The target was the RNA polymerase sigma-70 region 4 domain-containing protein of an Oscillospiraceae bacterium, possibly just one domain of it.

Target sequence: MDKQEQKKQYLSAYLLQEAKIERLKRMIDKNPANEKLYKEYIEKSQKIRTEIEEKISAVDDELLSELLFQKYVFGHTLEQVGYIINYSKRQTERLHRKALEKLIL

Starting antibody Fv, heavy chain (HC) and light chain (LC), each numbered sequentially: VH: QVQLVQSGAEVKKPGSSVKVSCKASGYTFPIRPINWVRQAPGQGLEWIGQIRPKFGTTNYNAKFQGRVTITVDKSTTTAYMELSSLRSEDTAVYFCAGSLRYWYSYYMGYWGQGTTVTVSS VL: DIQMTQSPSSLSASVGDRVTITCKASQDIFNNLAWYQQKPGKAPKFLIYYGSRKEWGVPDRFSGSGSGTDFTLTISSLQPEDFATYFCQQQLGRPATFGQGTKLEIK

Predicted starting complex, target first:
């Protein structure tokens, strides 16, 4: 597995943690007796989200960092990201590869 | 726990300047931005601008361009907003605000208590 | 600038009512919208981000929906503590802009 694919996989976990947190909140509402256990799982998932945000924010290029947030935190397609950052789809794909190169896990 | 503590109320004359401070604690100051927002009496919220401390990048609402300067002191984790050439219309409560746990440069989850600035002759 | 227009400007309602507040953007902002609650003399409180995602501790009676240009905040069963002013805010473009607010009053 190449380094870019590993970094994409890492970043893609963000939205999975978002979905997990929302599911756990619903489980608390349905099973209040288990609230303490589910809050521990929520806290663990929140820490993973925070770590991913920090890794993206550490990218030493404001445009590349913003691209990664729009793609992996907000869940936009690269075409939508291109619209947001005012670049063509092709240019955005190049910037995405460059952003992953600068990301340090 | 994130806390944003602002400097106290100010009474100013037209044509003068005001500098409001915002001391951050528990906030990942070098990475996350600080925004400034004001609210005139009985009015809505108006975004003034932001600073991203890591890059020193500022972005200002064009309405305030040329009159506002946002700075940061990383060593004291304090942001500042200076507004010059004050008019009576600048009478408002001024808030600093920080982003939440996501990258939300403009999603303001942490707010200072506000600083009342009154401009009158 | 991306203009945000809230409707209605004010609203009277009773405890237990279902209320709906709308926000319209002057251009497509995808899901880049937040909702805030503000009580008199207080800083705004963040409720909803990305159009529909609730912040931790926000009661289940609050929900956000919509995308593109049309967004809705719904309070399914109004409680006494919900009487406040509500603001939407877009985060797609600079400057960040707020709706003019909706004042929710008792009766």
């Amino acid at each position: 597995m190449d380094k870019q694919e590993q970094k994409k996989q890492y970043l893609s976990a963000y939205l999975l943690q978002e979905a997990k947190i929302e599911r756990l909140k619903r489980m608390i509402d349905k099973n209040p007796a288990n609230e303490k256990l589910y809050k521990e799982y929520i806290e663990k998932s929140q820490k993973i989200r925070t770590e991913i945000e920090e890794k993206i924010s550490a990218v030493d290029d404001e445009l590349l960092s913003e691209l990664l947030f729009q793609k992996y935190v907000f869940g936009h397609t690269l075409e939508q990201v291109g619209y947001i950052i005012n670049y063509s789809k092709r240019q955005t794909e190049r910037l995405h590869r460059k952003a992953l190169e600068k990301l340090i896990l | 726990q994130v806390q944003l503590v602002q400097s106290g109320a100010e009474v100013k004359k037209p044509g003068s300047s005001v500098k409001v401070s915002c001391k951050a604690s528990g906030y990942t100051f070098p990475i996350r931005p600080i925004n400034w927002v004001r609210q005139a009496p009985g009015q809505g919220l108006e975004w003034i601008g932001q600073i991203r401390p890591k890059f020193g990048t500022t972005n200002y609402n064009a309405k305030f361009q040329g009159r506002v300067t946002i700075t940061v002191d990383k060593s004291t984790t304090t942001a500042y907003m200076e507004l010059s050439s004050l008019r009576s219309e600048d009478t408002a409560v001024y808030f600093c605000a920080g982003s939440l746990r996501y990258w939300y440069s403009y999603y303001m989850g942490y707010w200072g208590q506000g600083t009342t600035v009154t401009v009158s002759s | 600038d991306i203009q945000m227009t809230q409707s209605p400007s004010s609203l009277s309602a009773s405890v237990g009512d279902r209320v709906t507040i709308t926000c319209k953007a002057s251009q497509d902002i995808f899901n880049n919208l937040a909702w805030y609650q503000q009580k008199p003399g207080k800083a705004p409180k963040f409720l909803i981000y990305y159009g529909s995602r609730k912040e931790w501790g926000v009661p289940d009676r609050f929900s956000g929906s919509g995308s593109g240009t049309d967004f809705t905040l719904t309070i399914s069963s109004l409680q006494p503590e919900d009487f406040a002013t509500y603001f939407c805010q877009q985060q797609l473009g600079r400057p960040a802009t707020f709706g003019q607010g909706t004042k929710l009053e008792i009766k």

Every structure and binding effect described here is a computational prediction, not a measurement.

## Variant 1: HC 55, LC 30 and 50

The predicted binding change for HC Phe55→Ile, LC Phe30→His and LC Tyr50→Phe was a decrease. Originally, HC Phe55 lay against target Asp60, Asp61 and Glu62, LC Phe30 against His76, Tyr83 and Ile84, and LC Tyr50 hydrogen-bonded to the Phe74 backbone. The variant could not be placed reliably, so its contacts were unknown.

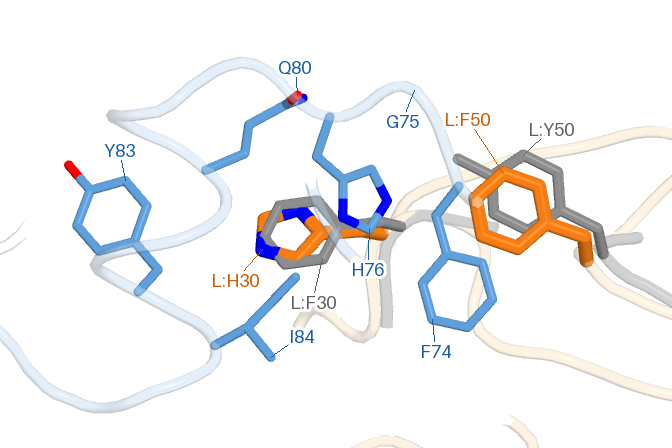
LC Phe30→His and Tyr50→Phe near target Phe74, His76, Tyr83 and Ile84, with old side chains gray, new ones orange and the target blue. Dashes in these pictures mark polar contacts in a single prediction; a bond that most other predictions lack is treated as absent in the text.

## Variant 2: HC 31 and 52

As a result of HC Ile31→Ser and Arg52→Asn, predicted affinity rose. HC Ser31 gave up the contact with target Ser57, and HC Asn52 replaced a salt bridge to Glu62 with a hydrogen bond. Two backbone hydrogen bonds elsewhere also disappeared, so the contacts did not explain the gain. This became the working design.

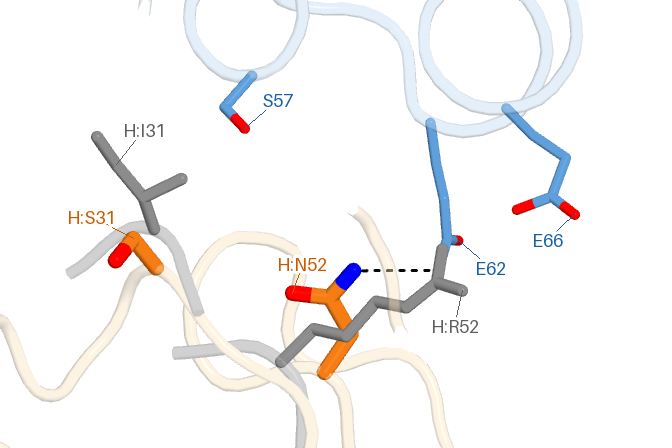
HC Arg52→Asn and Ile31→Ser with target Ser57, Glu62 and Glu66.

## Variant 3: HC 54 and LC 30

Here is what HC Lys54→His and LC Phe30→Leu did: they lowered predicted affinity. HC Lys54 had hydrogen-bonded to the target's Ser57 backbone, whereas histidine only grazed Asp60, perhaps lacking the reach. LC Leu30 kept target Gln80 but exchanged Tyr83 for His76. Neither mutation was kept.

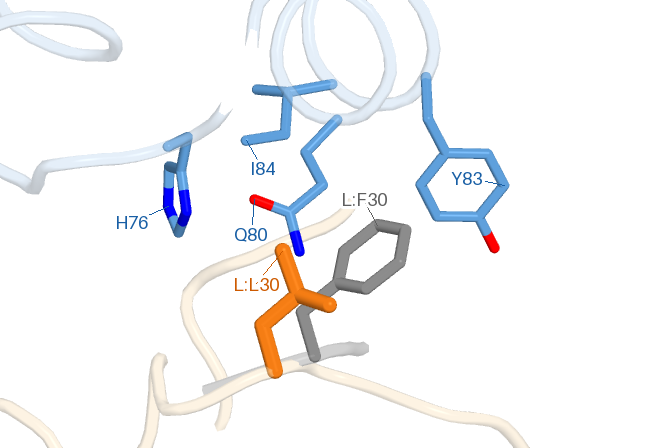
LC Phe30→Leu with target His76, Gln80, Tyr83 and Ile84.

## Variant 4: HC 103, LC 31 and 50

For HC Trp103→Tyr, LC Asn31→Arg and LC Tyr50→Leu, the computed change in binding was an increase. HC Tyr103 retained only target Phe69 from tryptophan's broad footprint, but neighboring HC Tyr102 gained a hydrogen bond to Tyr14 and contact with Val73. LC Leu50 still touched target Phe74, while the previously unengaged LC 31 took over the hydrogen bond to its backbone. The smaller side chains may have let the loops settle differently. All three mutations entered the working design.

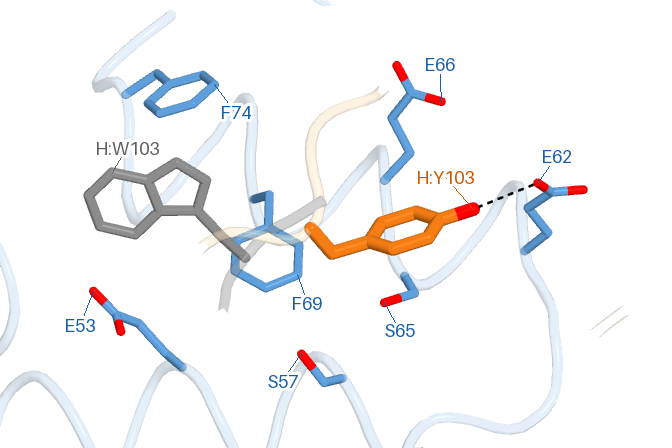
HC Trp103→Tyr with target residues including Glu53, Phe69 and Phe74.

## Variant 5: HC 103, LC 50 and 92

With HC Tyr103→His, LC Leu50→Phe and LC Leu92→Phe, predicted affinity fell. The three positions kept their respective target partners, Phe69, Phe74 and Ile84, and LC Phe50 added His76. However, HC Tyr102 lost target Tyr14 and Val73, a possible indirect cost.

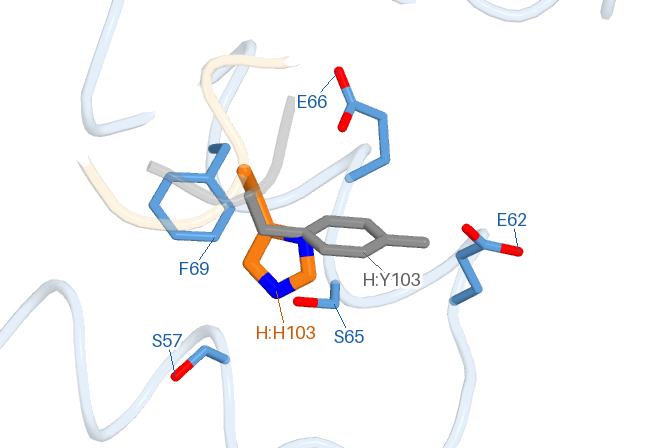
HC Tyr103→His with target residues including Glu66 and Phe69.

## Variant 6: LC 28 and 92

LC Asp28→Asn and Leu92→Tyr lowered the modelled affinity. LC 28 had no stable contact in either form, and LC Tyr92 added target Tyr83 to the existing Ile84 contact. These contacts left the decline unexplained.

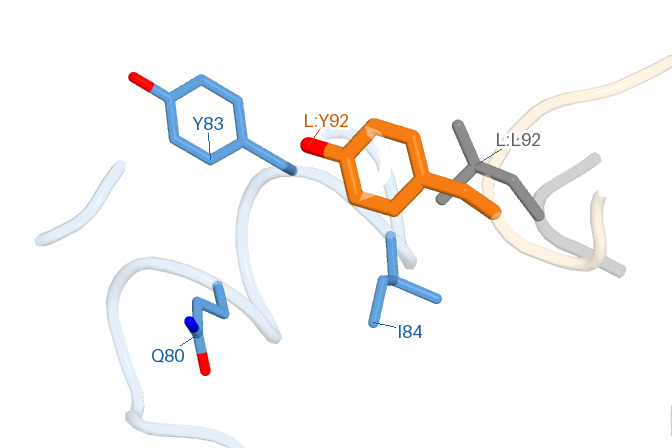
LC Leu92→Tyr with target Gln80, Tyr83 and Ile84.

## Variant 7: HC 102 and LC 53

The predicted change for HC Tyr102→Val and LC Arg53→Tyr was a large decrease. HC Val102 could not span target Tyr14, Glu53 and Val73, and made only a backbone hydrogen bond to Glu53. LC Arg53 had formed a salt bridge with target Glu18 and hydrogen bonds to the Val73 and Phe74 backbone; uncharged tyrosine merely brushed Glu18. New contacts elsewhere apparently did not compensate.

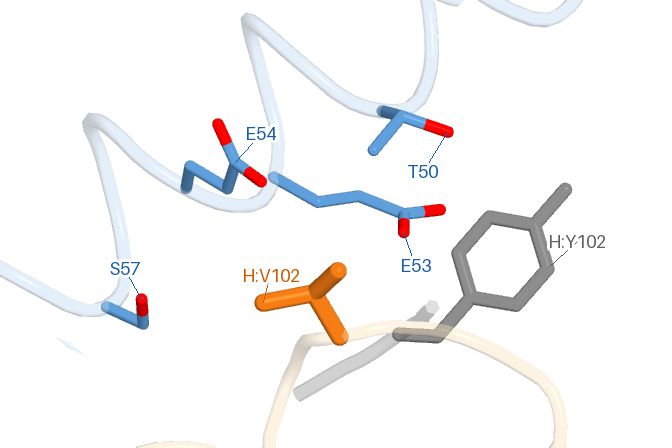
HC Tyr102→Val near target Thr50, Glu53, Glu54 and Ser57, with the old binder laid onto the new pose.

## Variant 8: HC 31 and 52

As a result of HC Ser31→His and Asn52→Asp, predicted affinity was lost. HC 31 went from grazing target Ser57 to no stable contact. HC Asp52 put a negative charge beside target Glu62, probably turning a hydrogen bond into repulsion. HC Tyr102 also lost target Tyr14 and Val73.

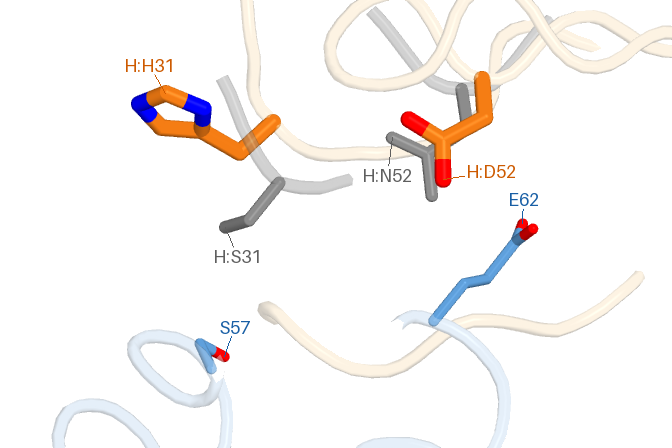
HC Asn52→Asp and Ser31→His with target Ser57 and Glu62.

## Variant 9: HC 55 and LC 92

Here is what HC Phe55→Lys and LC Leu92→Trp did: they sharply lowered predicted affinity. No dependable pose emerged. Lysine might seem suited to the target's acidic Asp60–Glu62 stretch, but it removed the flat ring resting there. Tryptophan may also have been too bulky beside target Ile84.

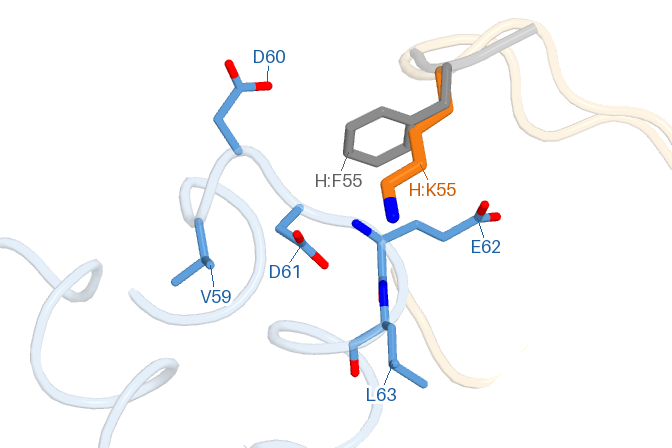
HC Phe55→Lys near target Val59 to Leu63, with the variant laid onto the earlier design's pose.

## Variant 10: HC 102 and 105, LC 53

For HC Tyr102→Phe, HC Ser105→Gln and LC Arg53→Pro, the predicted change was a decrease. HC Phe102, lacking the hydroxyl, left target Tyr14, Glu53 and Val73 for Phe74. HC 105 only skimmed target Glu66 either way. LC Pro53 lost the Glu18 salt bridge and backbone hydrogen bonds to the target, a plausible cost even though LC Tyr49 picked up Glu18.

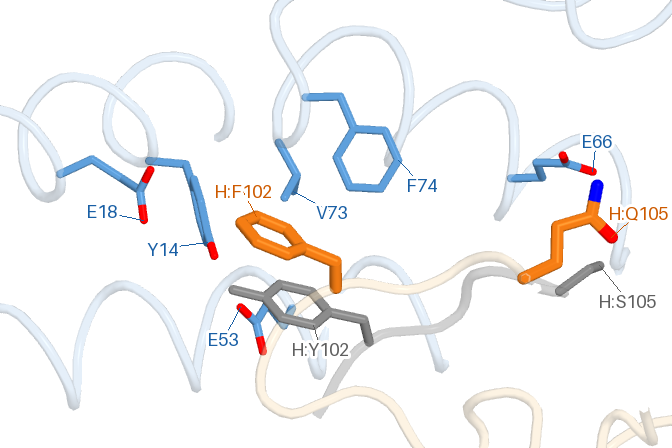
HC Tyr102→Phe and Ser105→Gln with target residues including Tyr14, Glu66 and Phe74.

## Variant 11: HC 102, LC 32 and 50

With HC Tyr102→Thr, LC Asn32→Ala and LC Leu50→Tyr, computed affinity dropped. HC Thr102 traded tyrosine's target partners for Phe74, and LC Ala32 lost faint contacts with Gln70, His76 and Ile84. LC Tyr50 regained hydrogen bonds to target Phe74 and His76, but the combination still fell short.

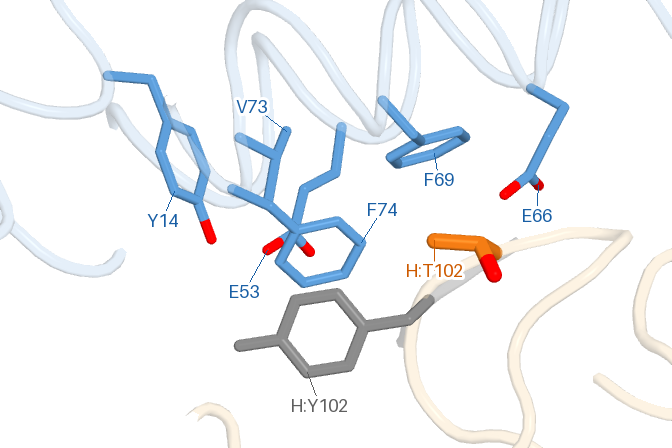
HC Tyr102→Thr with target residues including Tyr14, Glu53, Val73 and Phe74.

## Variant 12: HC 102 and LC 30

HC Tyr102→His and LC Phe30→Val reduced predicted affinity. HC His102 also shifted to target Phe74, while LC Val30 kept Tyr83 but exchanged Ile84 for Gln80. Tyrosine's combination of length, ring and hydroxyl seemed hard to replace at HC 102, although no substitution there was tested alone.

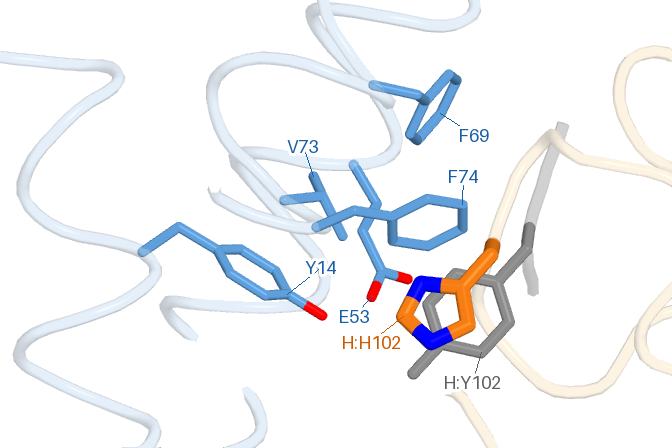
HC Tyr102→His with target residues including Tyr14, Val73 and Phe74.

## Variant 13: LC 32 and 50

The predicted binding change for LC Asn32→Arg and Leu50→Pro was a decrease. LC Arg32 turned faint contacts into a hydrogen bond with target Gln70 and packing against Phe74 and His76, and LC Pro50 still touched Phe74. Yet HC Tyr102, HC Tyr104 and LC Arg53 each lost an interaction, suggesting that the local gain disturbed the wider fit.

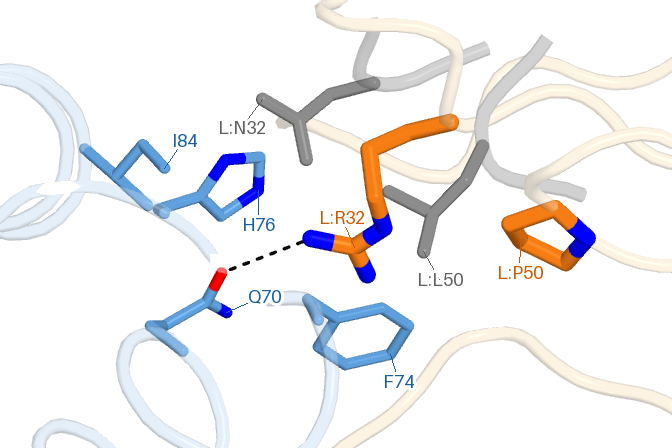
LC Asn32→Arg and Leu50→Pro with target Gln70, Phe74, His76 and Ile84.

## Variant 14: HC 55 and LC 30

As a result of HC Phe55→Ile and LC Phe30→Pro, predicted affinity fell steeply. The mutations removed rings from both the target's Asp60–Glu62 stretch and its Tyr83–Ile84 patch. As with the earlier HC Phe55 replacements, the pose was uncertain, hinting that this ring helped anchor the binder.

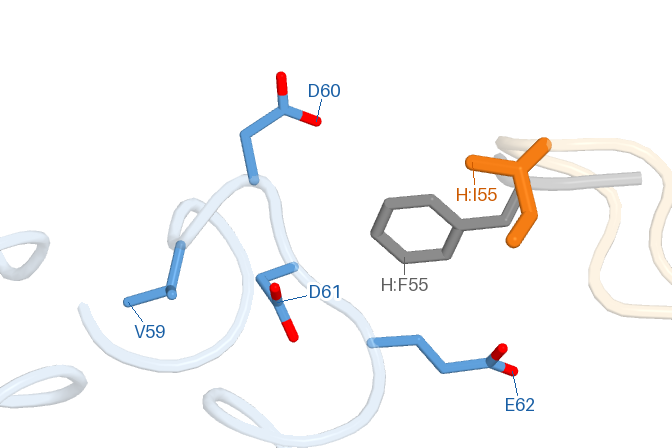
HC Phe55→Ile near target Val59 to Glu62, with the variant laid onto the earlier design's pose.

## Variant 15: HC 52 and 103

Here is what HC Asn52→Ser and Tyr103→Phe did: they lowered predicted affinity. HC Ser52, probably too short, lost the hydrogen bond to target Glu62. HC Phe103 spread from target Phe69 onto Val73 and Phe74, while HC Tyr102 lost Tyr14 and Val73.

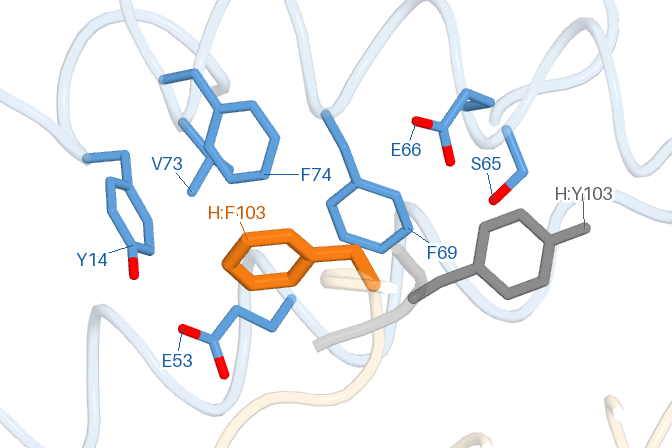
HC Tyr103→Phe with target residues including Phe69, Val73 and Phe74.

## Variant 16: HC 31 and LC 50

For HC Ser31→Thr and LC Leu50→Pro, the computed change was a large decrease. HC Thr31 lost a faint touch on target Ser57, HC Thr57 lost its packing against Glu62, and LC Pro50 stayed on Phe74. Such small differences did not account for the drop, though proline may have strained its loop.

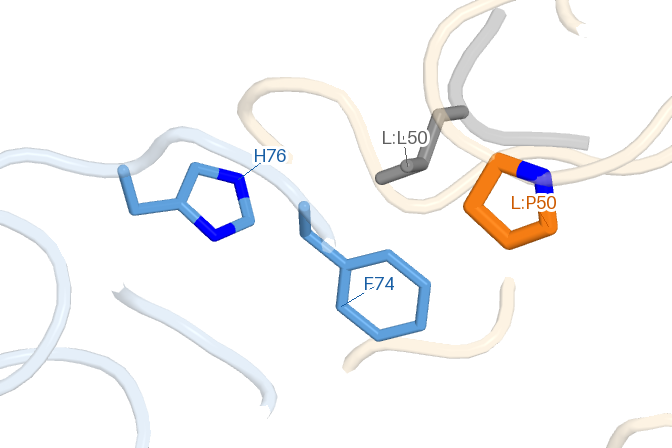
LC Leu50→Pro with target Phe74 and His76.

## Variant 17: HC 103 and LC 50

With HC Tyr103→Phe and LC Leu50→Tyr, predicted affinity declined. HC Phe103 moved from target Phe69 to Val73, and LC Tyr50 added His76 and a hydrogen bond to the Phe74 backbone. HC Tyr102 exchanged target Tyr14 and Val73 for Glu54, and HC Tyr104 lost Phe74. The rearranged heavy-chain loop may have offset the added contacts.

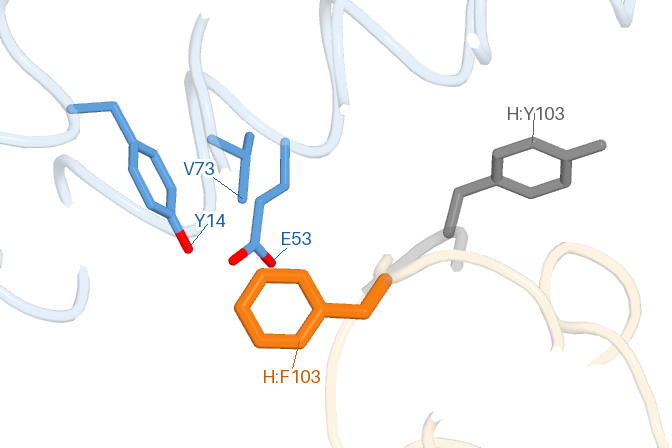
HC Tyr103→Phe near target Tyr14, Glu53 and Val73, with the old binder laid onto the new pose.

## Variant 18: HC 106 and LC 30

HC Tyr106→Gly and LC Phe30→Leu raised predicted affinity, and both were kept. HC 106 had no stable contact before or after, but glycine may have freed the loop, as HC Tyr107 reached target Phe74. LC Leu30 added target His76 and Gln80 to Tyr83 and Ile84, and the LC Asp28 backbone hydrogen-bonded to Tyr83.

HC Tyr102 again exchanged target Tyr14 and Val73 for Glu54, so those two contacts were not essential. LC Leu30 had also appeared in the lower-ranked variant 3, so its value could not be separated from its context.

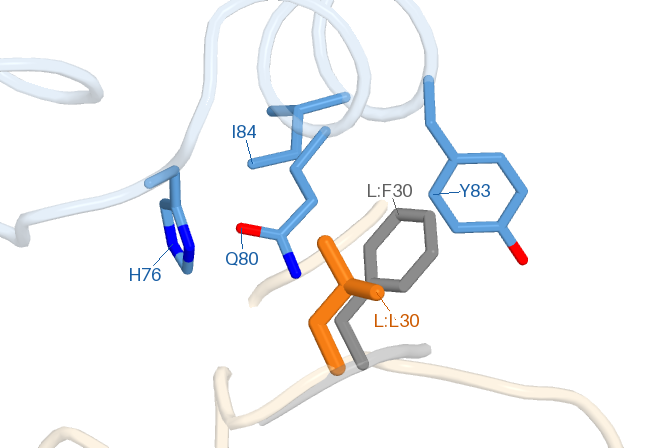
LC Phe30→Leu with target His76, Gln80, Tyr83 and Ile84.

## The resulting design

Variant 18 was the best overall, combining the mutations of variants 2, 4 and 18. Its predicted binding was far better than the starting design's, with moderate confidence in the interface.

Final sequence: VH: QVQLVQSGAEVKKPGSSVKVSCKASGYTFPSRPINWVRQAPGQGLEWIGQINPKFGTTNYNAKFQGRVTITVDKSTTTAYMELSSLRSEDTAVYFCAGSLRYYYSGYMGYWGQGTTVTVSS VL: DIQMTQSPSSLSASVGDRVTITCKASQDILRNLAWYQQKPGKAPKFLIYLGSRKEWGVPDRFSGSGSGTDFTLTISSLQPEDFATYFCQQQLGRPATFGQGTKLEIK

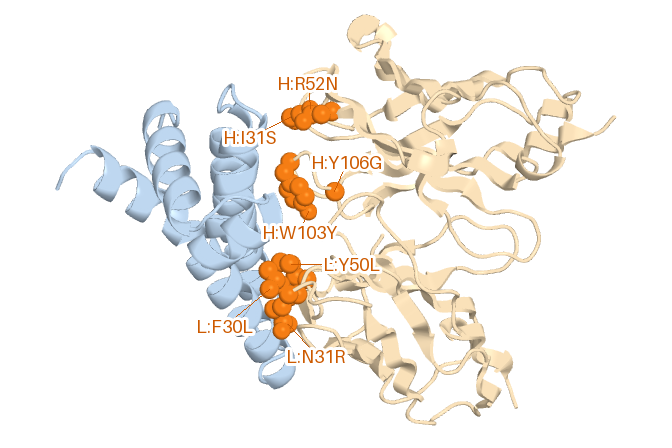
The whole final complex, with the target pale blue, the binder pale orange and side chains differing from the start as orange spheres.

## What the predictions favored

Because mutations always came in groups, preferences at single positions remained inferences. Around target Ser57 to Glu62, the predictions favored a phenylalanine ring at HC 55, neutral hydrogen-bonding side chains at HC Asn52 and Thr57, and the long HC Lys54. Centrally, they favored tyrosines at HC 102 against target Glu53 and Glu54 and at HC 103 against Phe69, alongside glycine at HC 106.

On the light chain, they favored positively charged Arg53 opposite target Glu18, and medium-sized hydrophobic leucines at LC 30, 50 and 92 for the surface around target Phe74, His76, Tyr83 and Ile84. LC Arg31 was retained, though its hydrogen bond did not persist.

The predictions argued against replacing HC Phe55, HC Tyr102 or LC Arg53, placing an acid beside target Glu62, introducing proline at LC 30, 50 or 53, and putting aromatic rings at LC 50 or 92. Extra local contacts alone did not guarantee better predicted binding.